The target is a DUF433 domain-containing protein from Cyanobacteriota.

Target sequence: MKLDRITSNPNRMNGQPCIRNLRLTVRRVIELLATYPDRAELHQEFPELEDEDIRQALIFASSYLDDRIIELPNRYEAVA

Starting minibinder sequence: SPEEQRAAIRAAFKAVLEKALQIHETGDESDENENELRRFARDLKRKSRDSFILAVALVNVIKTLPMGPAIVRMAIKKLN

Co-folded model of the target and the binder:
């Protein structure tokens, strides 16, 4: 499946995957979804975030669950 | 080992999603089912905060997005 709403640019958000051309990372979208279980409230606070953006962000994050989410320690643990 | 830790996180994540789908599909919101879901979620959170946040986001979208259940099923399939 093509995830054309997910973008990666080394000059934006340290190359983190983002939604379209927004300053909104996939990680941030997932955090928002966990914080705002009411879709209407999420839409009110972030009107630029469309349902298709959410669908693609979740599929993308799930595709990397095994490798990226599990293997992404916090900054201090990875550096120290 | 990192492989054993990843397998444990994957299993815990899958358990949360499968239980949430079961509750949604059956409509059985009994205390037993809700307590088991809460226990699985707590176990996942202990193992991986990032995977826990993704699981919460996925559980929340089951009822709030038209394709919510399909997205969760796709995430489970990715882990197999």
């Amino acid at each position: 499946m093509k995830l054309d709403r997910i973008t990666s640019n080394p000059n934006r958000m340290n190359g983190q995957p983002c939604i379209r051309n927004l300053r909104l990372t996939v990680r941030r979208v997932i955090e928002l979804l966990a914080t705002y279980p009411d879709r209407a409230e999420l839409h009110q606070e972030f009107p630029e975030l469309e349902d298709e953006d959410i669908r693609q962000a979740l599929i993308f994050a799930s595709s990397y669950l095994d490798d990226r989410i599990i293997e992404l320690p916090n900054r201090y643990e990875a550096v120290a | 080992s990192p492989e054993e830790q990843r397998a444990a996180i994957r299993a815990a994540f899958k358990a949360v999603l499968e239980k949430a789908l079961q509750i949604h599909e059956t409509g059985d919101e009994s205390d037993e089912n809700e307590n088991e879901l809460r226990r699985f979620a707590r176990d996942l959170k202990r193992k991986s905060r990032d995977s826990f946040i993704l699981a919460v986001a996925l559980v929340n979208v089951i009822k709030t997005l038209p394709m919510g259940p399909a997205i969760v099923r796709m995430a489970i399939k990715k882990l197999n």

Every structure and binding effect described here is computed, not measured.

Q: What happens to binding of the target when the binder carries Asn60Arg?

A: Binding probably deteriorates sharply, so the starting design remains the incumbent, the best so far. Asn60, on binder helix 3, hydrogen-bonds to the backbone of target Leu33 and rests against target Pro37. Arginine keeps the proline contact but bonds to the backbone of target Ala34 instead. This spot may suit a short polar side chain better than a bulky one.

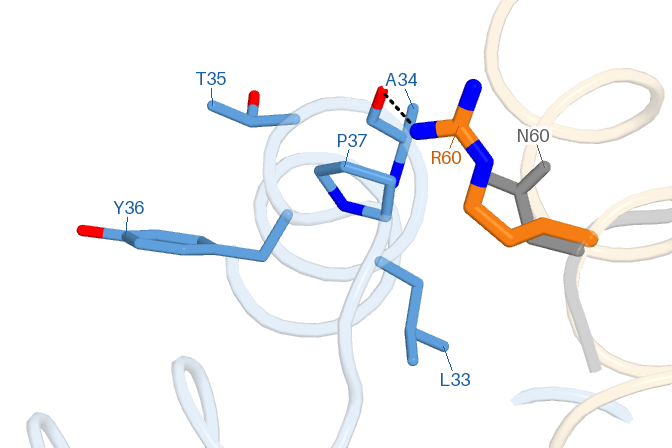
Asn60Arg, with the old side chain in gray, the new one in orange and target residues, including Leu33, Ala34 and Pro37, in blue. Here and below, any dashes link polar atoms that lie close in one sampled model; the text goes by what most predictions agree on, which may be fewer bonds.

Q: Evaluate Leu79Phe: better binder, worse binder, or equivalent?

A: A much worse binder, by prediction. Leu79, on binder helix 4, makes a hydrophobic contact with target Leu65, while the phenylalanine variant cannot be placed reliably on the target. Both side chains are nonpolar, so the ring's size or shape may be the trouble.

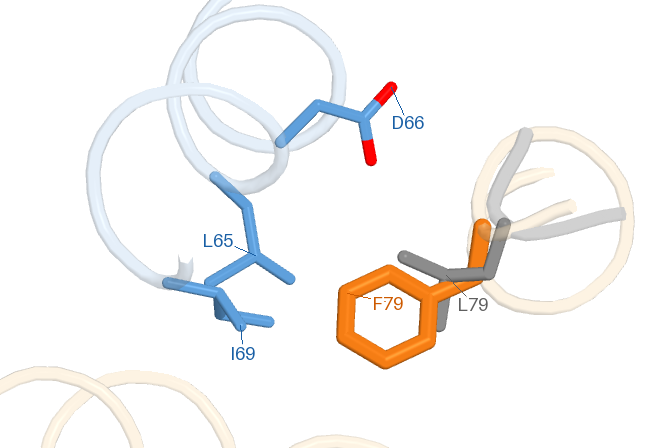
Leu79Phe with target Leu65, Asp66 and Ile69.

Q: How would Arg10Leu change the binder's engagement with the target?

A: It is predicted to weaken engagement greatly. Arg10, on binder helix 1, only grazes target Asp66, yet with leucine there the modelled complex becomes uncertain. So faint a contact does not explain so large a loss.

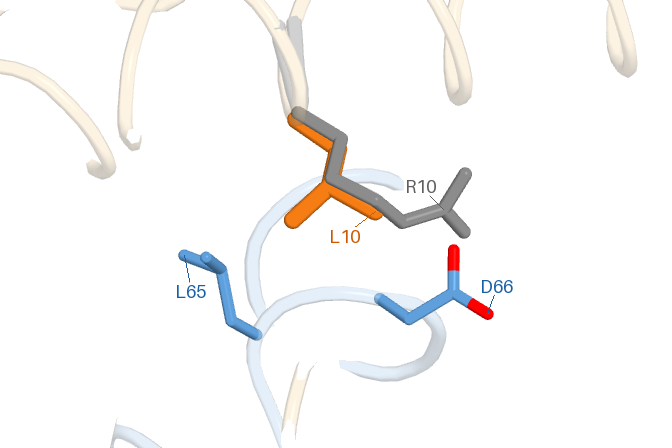
Arg10Leu, laid onto the earlier design's pose, with target Leu65 and Asp66.

Q: Might Leu58Gln make this a weaker binder?

A: Yes, it is expected to be far weaker. Binder Leu58, on helix 3, lies against the target's own Leu58. Glutamine keeps that contact and adds a hydrogen bond to target Ser62, but binder Arg6 loses target Ile70, and binder Leu65 loses target Asp51 and Ile54. The new bond probably does not repay the cost of putting a polar amide in hydrophobic surroundings.

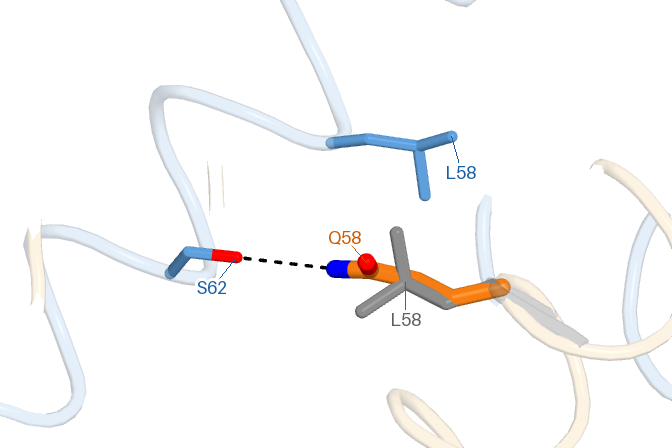
Leu58Gln with target Leu58 and Ser62.

Q: What happens to binding when the binder carries Ala57Met?

A: Binding probably deteriorates a great deal. Ala57, on binder helix 3, sits against target Leu33, and the methionine variant has no dependable bound arrangement. A space that fits alanine's methyl group may be too tight for a long side chain.

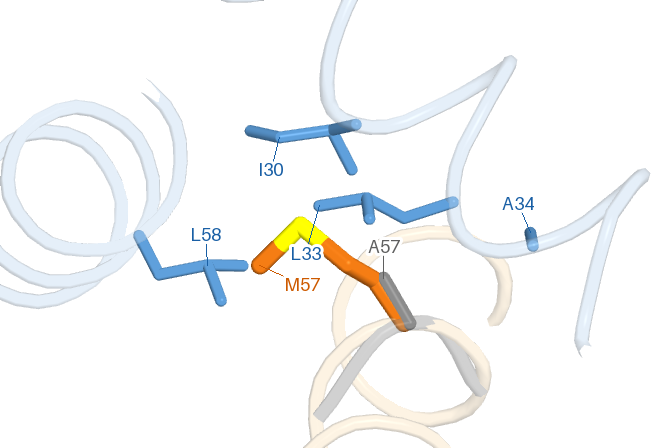
Ala57Met, laid onto the earlier design's pose, with target Ile30, Leu33, Ala34 and Leu58.

Q: Is the binder better, worse or equivalent with Leu65Asp?

A: Better, by prediction, and this design becomes the incumbent. Binder Leu65, in the loop between helices 3 and 4, touches target Asp51 and Ile54. Aspartate instead forms salt bridges with target Arg39 and Arg55, and binder Thr64 gains a hydrogen bond to that same Arg39. Pairing with these positive charges seems to outweigh the contacts lost between binder Arg6 and target Ile70 and between binder Ile71 and target Leu58.

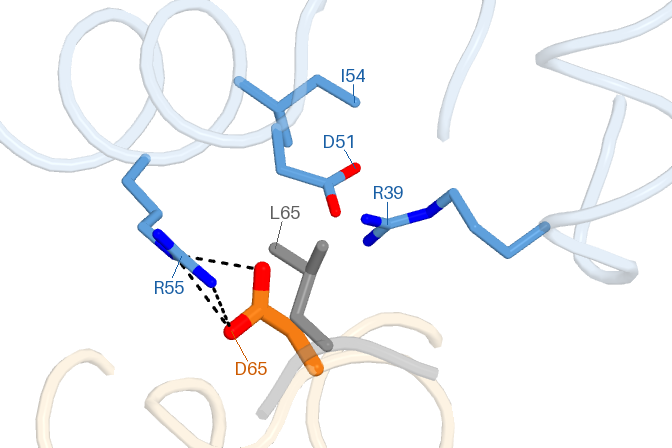
Leu65Asp with target Arg39, Asp51, Ile54 and Arg55.

Q: How would Lys78Arg change engagement with the target?

A: It leaves predicted engagement about unchanged, and the incumbent keeps lysine. Lys78, on binder helix 4, brushes target Ser62, Ser63 and Leu65, whereas arginine settles against Ser63. The charge is conserved, and the closer contact brings no evident gain.

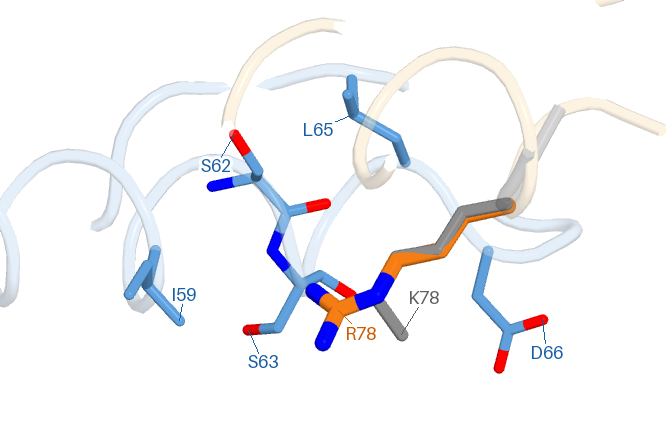
Lys78Arg with target Ser62, Ser63, Leu65 and Asp66.

Q: Could you tell me whether Asp65Asn makes this a weaker binder?

A: Yes, a far weaker one in the prediction. Asparagine is about the size of aspartate but neutral, and this loop position loses its salt bridges to target Arg39 and Arg55. Binder Thr64 also lets go of Arg39, and binder Ile71 of target Ile59. New contacts from binder Asn60 to the backbone of target Ala34 and from binder Val61 to target Leu33 do not compensate. This round points to charge as the source of aspartate's benefit.

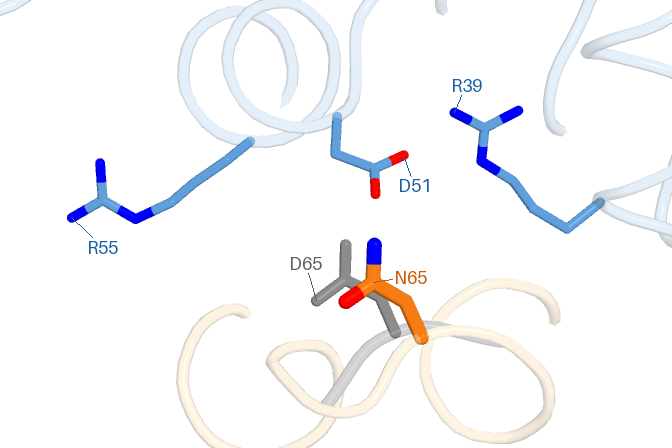
Asp65Asn with target Arg39, Asp51 and Arg55.

Q: What happens to binding when the binder carries Arg6Glu?

A: Binding probably improves, and the edit joins Leu65Asp in the incumbent. Arg6, on binder helix 1, lies against target Arg68 and Ile69, while glutamate keeps only Ile69. Elsewhere, binder Ile9 reaches target Ile69, binder Arg10 hydrogen-bonds to the backbone of target Leu65, and binder Lys78 meets target Asp66. Removing a positive charge beside target Arg68 may relieve repulsion and let the helix settle.

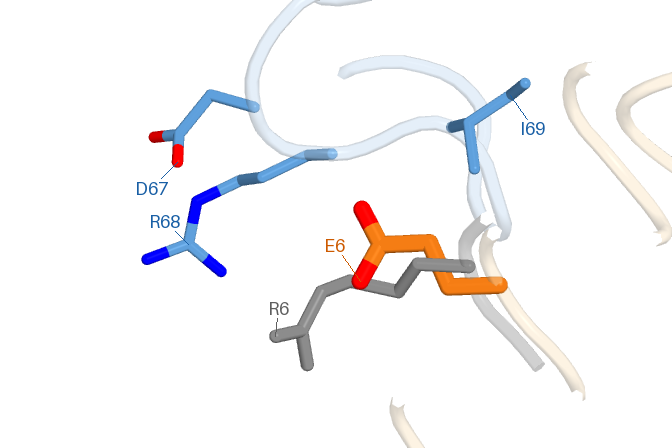
Arg6Glu with target Asp67, Arg68 and Ile69.

Q: Evaluate Glu34Met: better binder, worse binder, or equivalent?

A: Roughly equivalent, as computed, so the edit is not kept. Position 34 is on binder helix 2, and neither glutamate nor methionine makes lasting contact with the target, which probably explains the indifference.

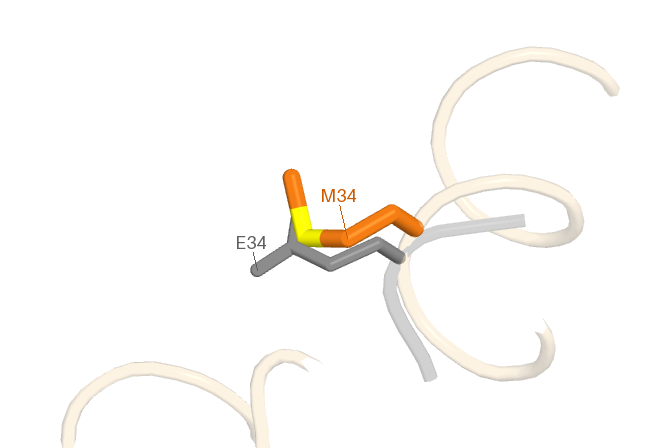
Glu34Met, with no target residue near enough to be drawn.

Q: How would Arg10Lys change the binder's engagement?

A: Modelled engagement stays about the same, and the incumbent stands. On binder helix 1, Arg10 now hydrogen-bonds to the backbone of target Leu65 and touches target Asp66 and Ile69. Lysine bonds to the backbones of both Leu65 and Asp66. Binder Lys78 gains target Ser63 as binder Ile9 loses target Ile69, in what looks like an even trade.

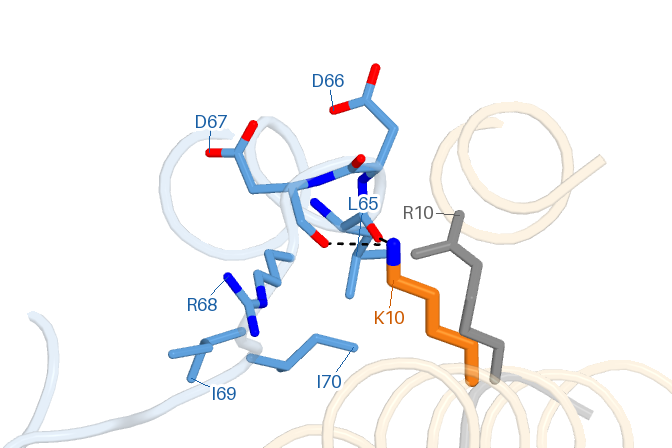
Arg10Lys with target Leu65 through Ile70.

Q: Would Ile71Val make this a weaker binder?

A: Yes, it is predicted to be much weaker. Ile71, on binder helix 4, spans target Arg55 and Ile59, while valine, a carbon smaller, reaches only Ile59. Binder Lys78 also exchanges its salt bridge to target Asp66 for a contact with target Ser63. The lost bulk may change how the helix sits.

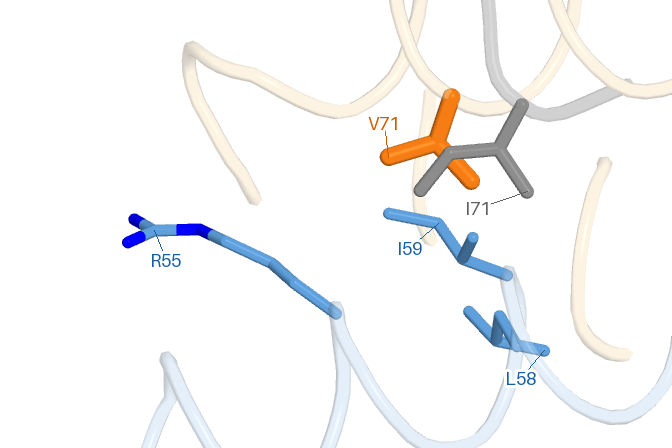
Ile71Val with target Arg55, Leu58 and Ile59.

Q: What happens to binding when the binder carries Ala75Tyr?

A: Binding probably improves, and the incumbent takes the edit. Ala75, on binder helix 4, scarcely reaches target Ser62 and Leu65. Tyrosine nestles against target Leu58, Ser62 and Leu65 and hydrogen-bonds to the backbones of Leu58 and Ser62, apparently filling unused space. Binder Val61 gains target Leu33, and binder Lys78 gains target Ser62, although binder Ile9, Phe13 and Leu54 lose target Ile69, Leu65 and Ala61, respectively.

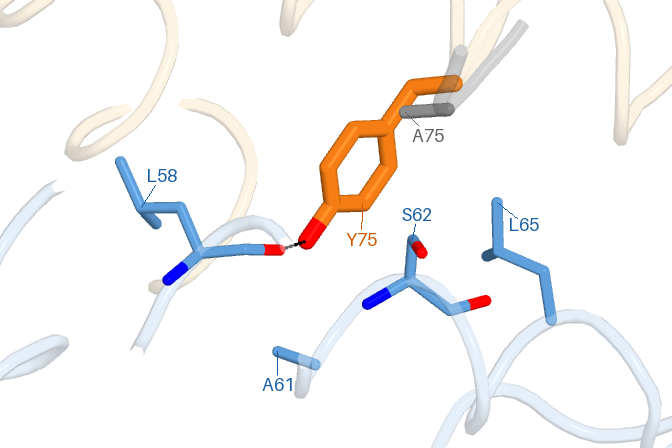
Ala75Tyr with target Leu58, Ala61, Ser62 and Leu65.

Q: Does Ile53Val give a better, worse or equivalent binder?

A: An about equivalent one, by prediction, so isoleucine stays. Ile53, on binder helix 3, rests on target Ile30 and Glu31. Valine holds both and adds target Leu72, suggesting that the extra carbon is dispensable here.

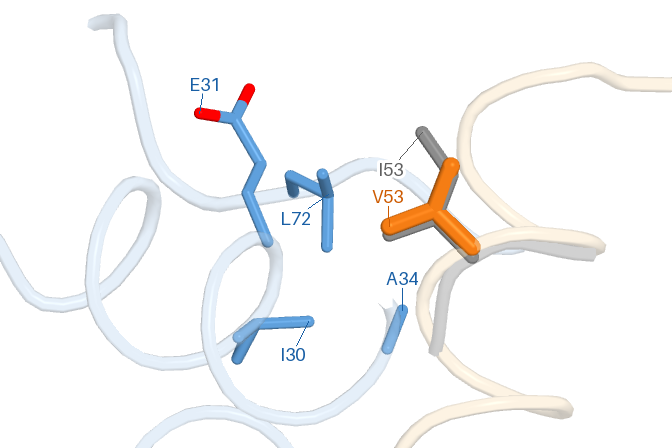
Ile53Val with target Ile30, Glu31, Ala34 and Leu72.

Q: How would Arg10Trp change engagement with the target?

A: It is expected to leave engagement much as it is, and the edit is set aside. On binder helix 1, arginine's hydrogen bond to the backbone of target Leu65 gives way to tryptophan leaning on that residue, and binder Glu6 loses touch with target Arg68. In this incumbent, position 10 appears not to need a positive charge.

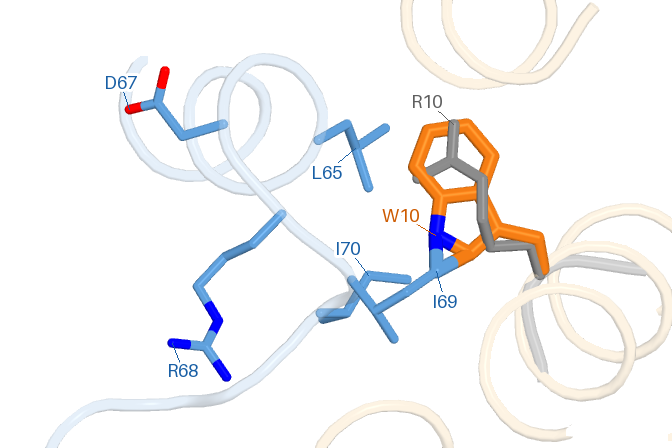
Arg10Trp with target Leu65, Arg68, Ile69 and Ile70.

Q: I wonder, does Glu6Asn make this a weaker binder?

A: Not weaker, just about equivalent in the prediction, and glutamate stays. Both helix 1 residues touch target Arg68 and hydrogen-bond to the backbone of target Ile69, though asparagine loses the packing against Ile69. Since a neutral residue serves as well, the earlier gain may owe more to removing arginine than to adding a negative charge.

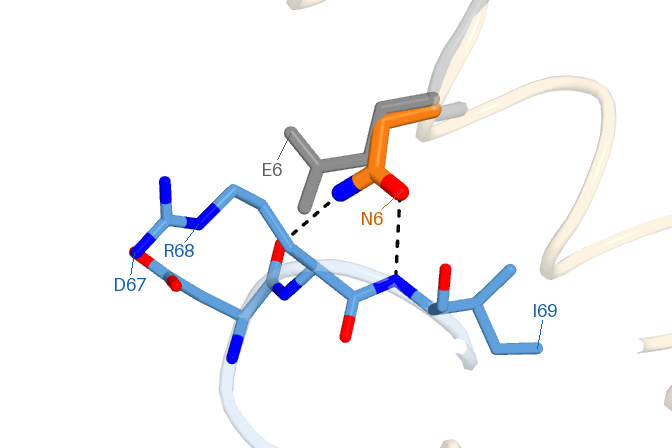
Glu6Asn with target Asp67, Arg68 and Ile69.

Q: What happens to binding when the binder carries Ile71Leu?

A: Binding probably stays level, leaving the incumbent in place. On binder helix 4, Ile71 now contacts target Arg55, and leucine contacts target Ile59 instead. Valine also gives up Arg55, so side-chain volume may matter more than that particular contact, though the two rounds start from different incumbents.

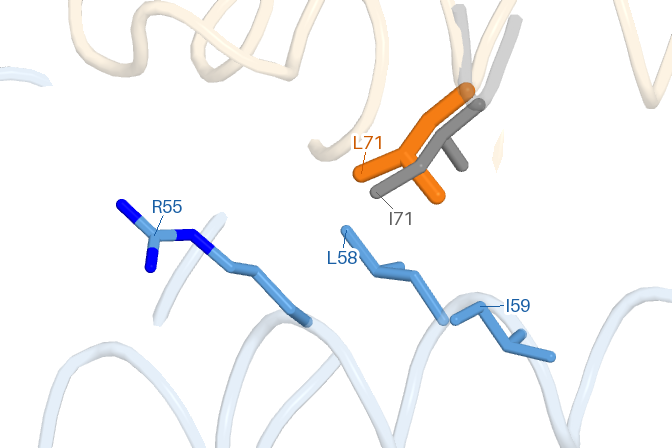
Ile71Leu with target Arg55, Leu58 and Ile59.

Q: Evaluate Asn60Phe: better binder, worse binder, or equivalent?

A: A far worse binder, as modelled. Asn60, on binder helix 3, still bonds to the backbone of target Leu33 beside target Pro37, whereas the phenylalanine variant yields no trustworthy placement. The ring cannot supply that hydrogen bond and, like arginine, may be too large.

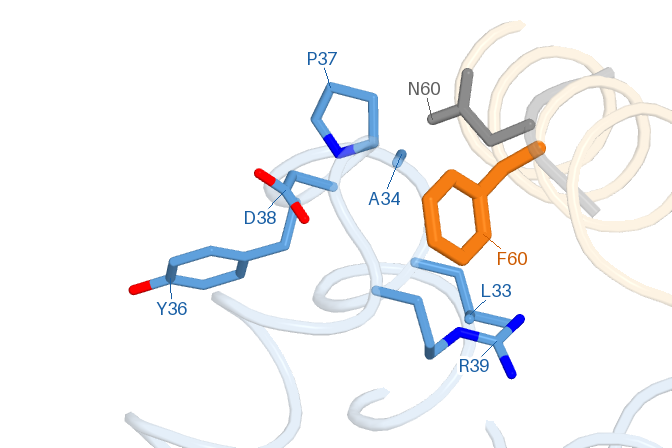
Asn60Phe, laid onto the earlier design's pose, with target Leu33, Ala34, Pro37 and Arg39.

The best design overall carries Arg6Glu+Leu65Asp+Ala75Tyr. It is predicted to be a far better binder than the starting design, and its interface is modelled with confidence.

Final sequence: SPEEQEAAIRAAFKAVLEKALQIHETGDESDENENELRRFARDLKRKSRDSFILAVALVNVIKTDPMGPAIVRMYIKKLN

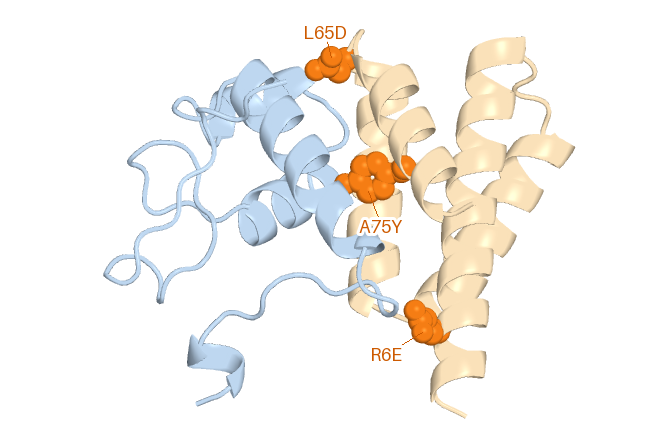
The whole final complex, with the target in pale blue, the binder in pale orange and side chains that differ from the start as orange spheres.

The predictions favor a binder whose helix 3 lays nonpolar side chains, at positions 53, 54, 56, 57, 58 and 61, across target Ile30, Leu33, Ala34 and Leu58. Polar contacts flank this patch: binder Asp50 pairs with target Arg27, a compact Asn60 bonds to the target backbone, and binder Thr64 bonds to target Arg39. A negative charge is favored at binder position 65, which in the final model pairs with target Arg55.

On binder helix 4, the predictions favor isoleucine or leucine at 71, tyrosine at 75 against target Leu58, Ser62 and Leu65, and leucine at 79. On helix 1, glutamate or asparagine suits position 6, while position 10 accepts arginine, lysine or tryptophan. They argue against arginine at binder position 6, bulkier side chains at 57, 60 and 79, glutamine at 58, a neutral residue at 65, the smaller valine at 71 and, at least in the starting design, leucine at 10.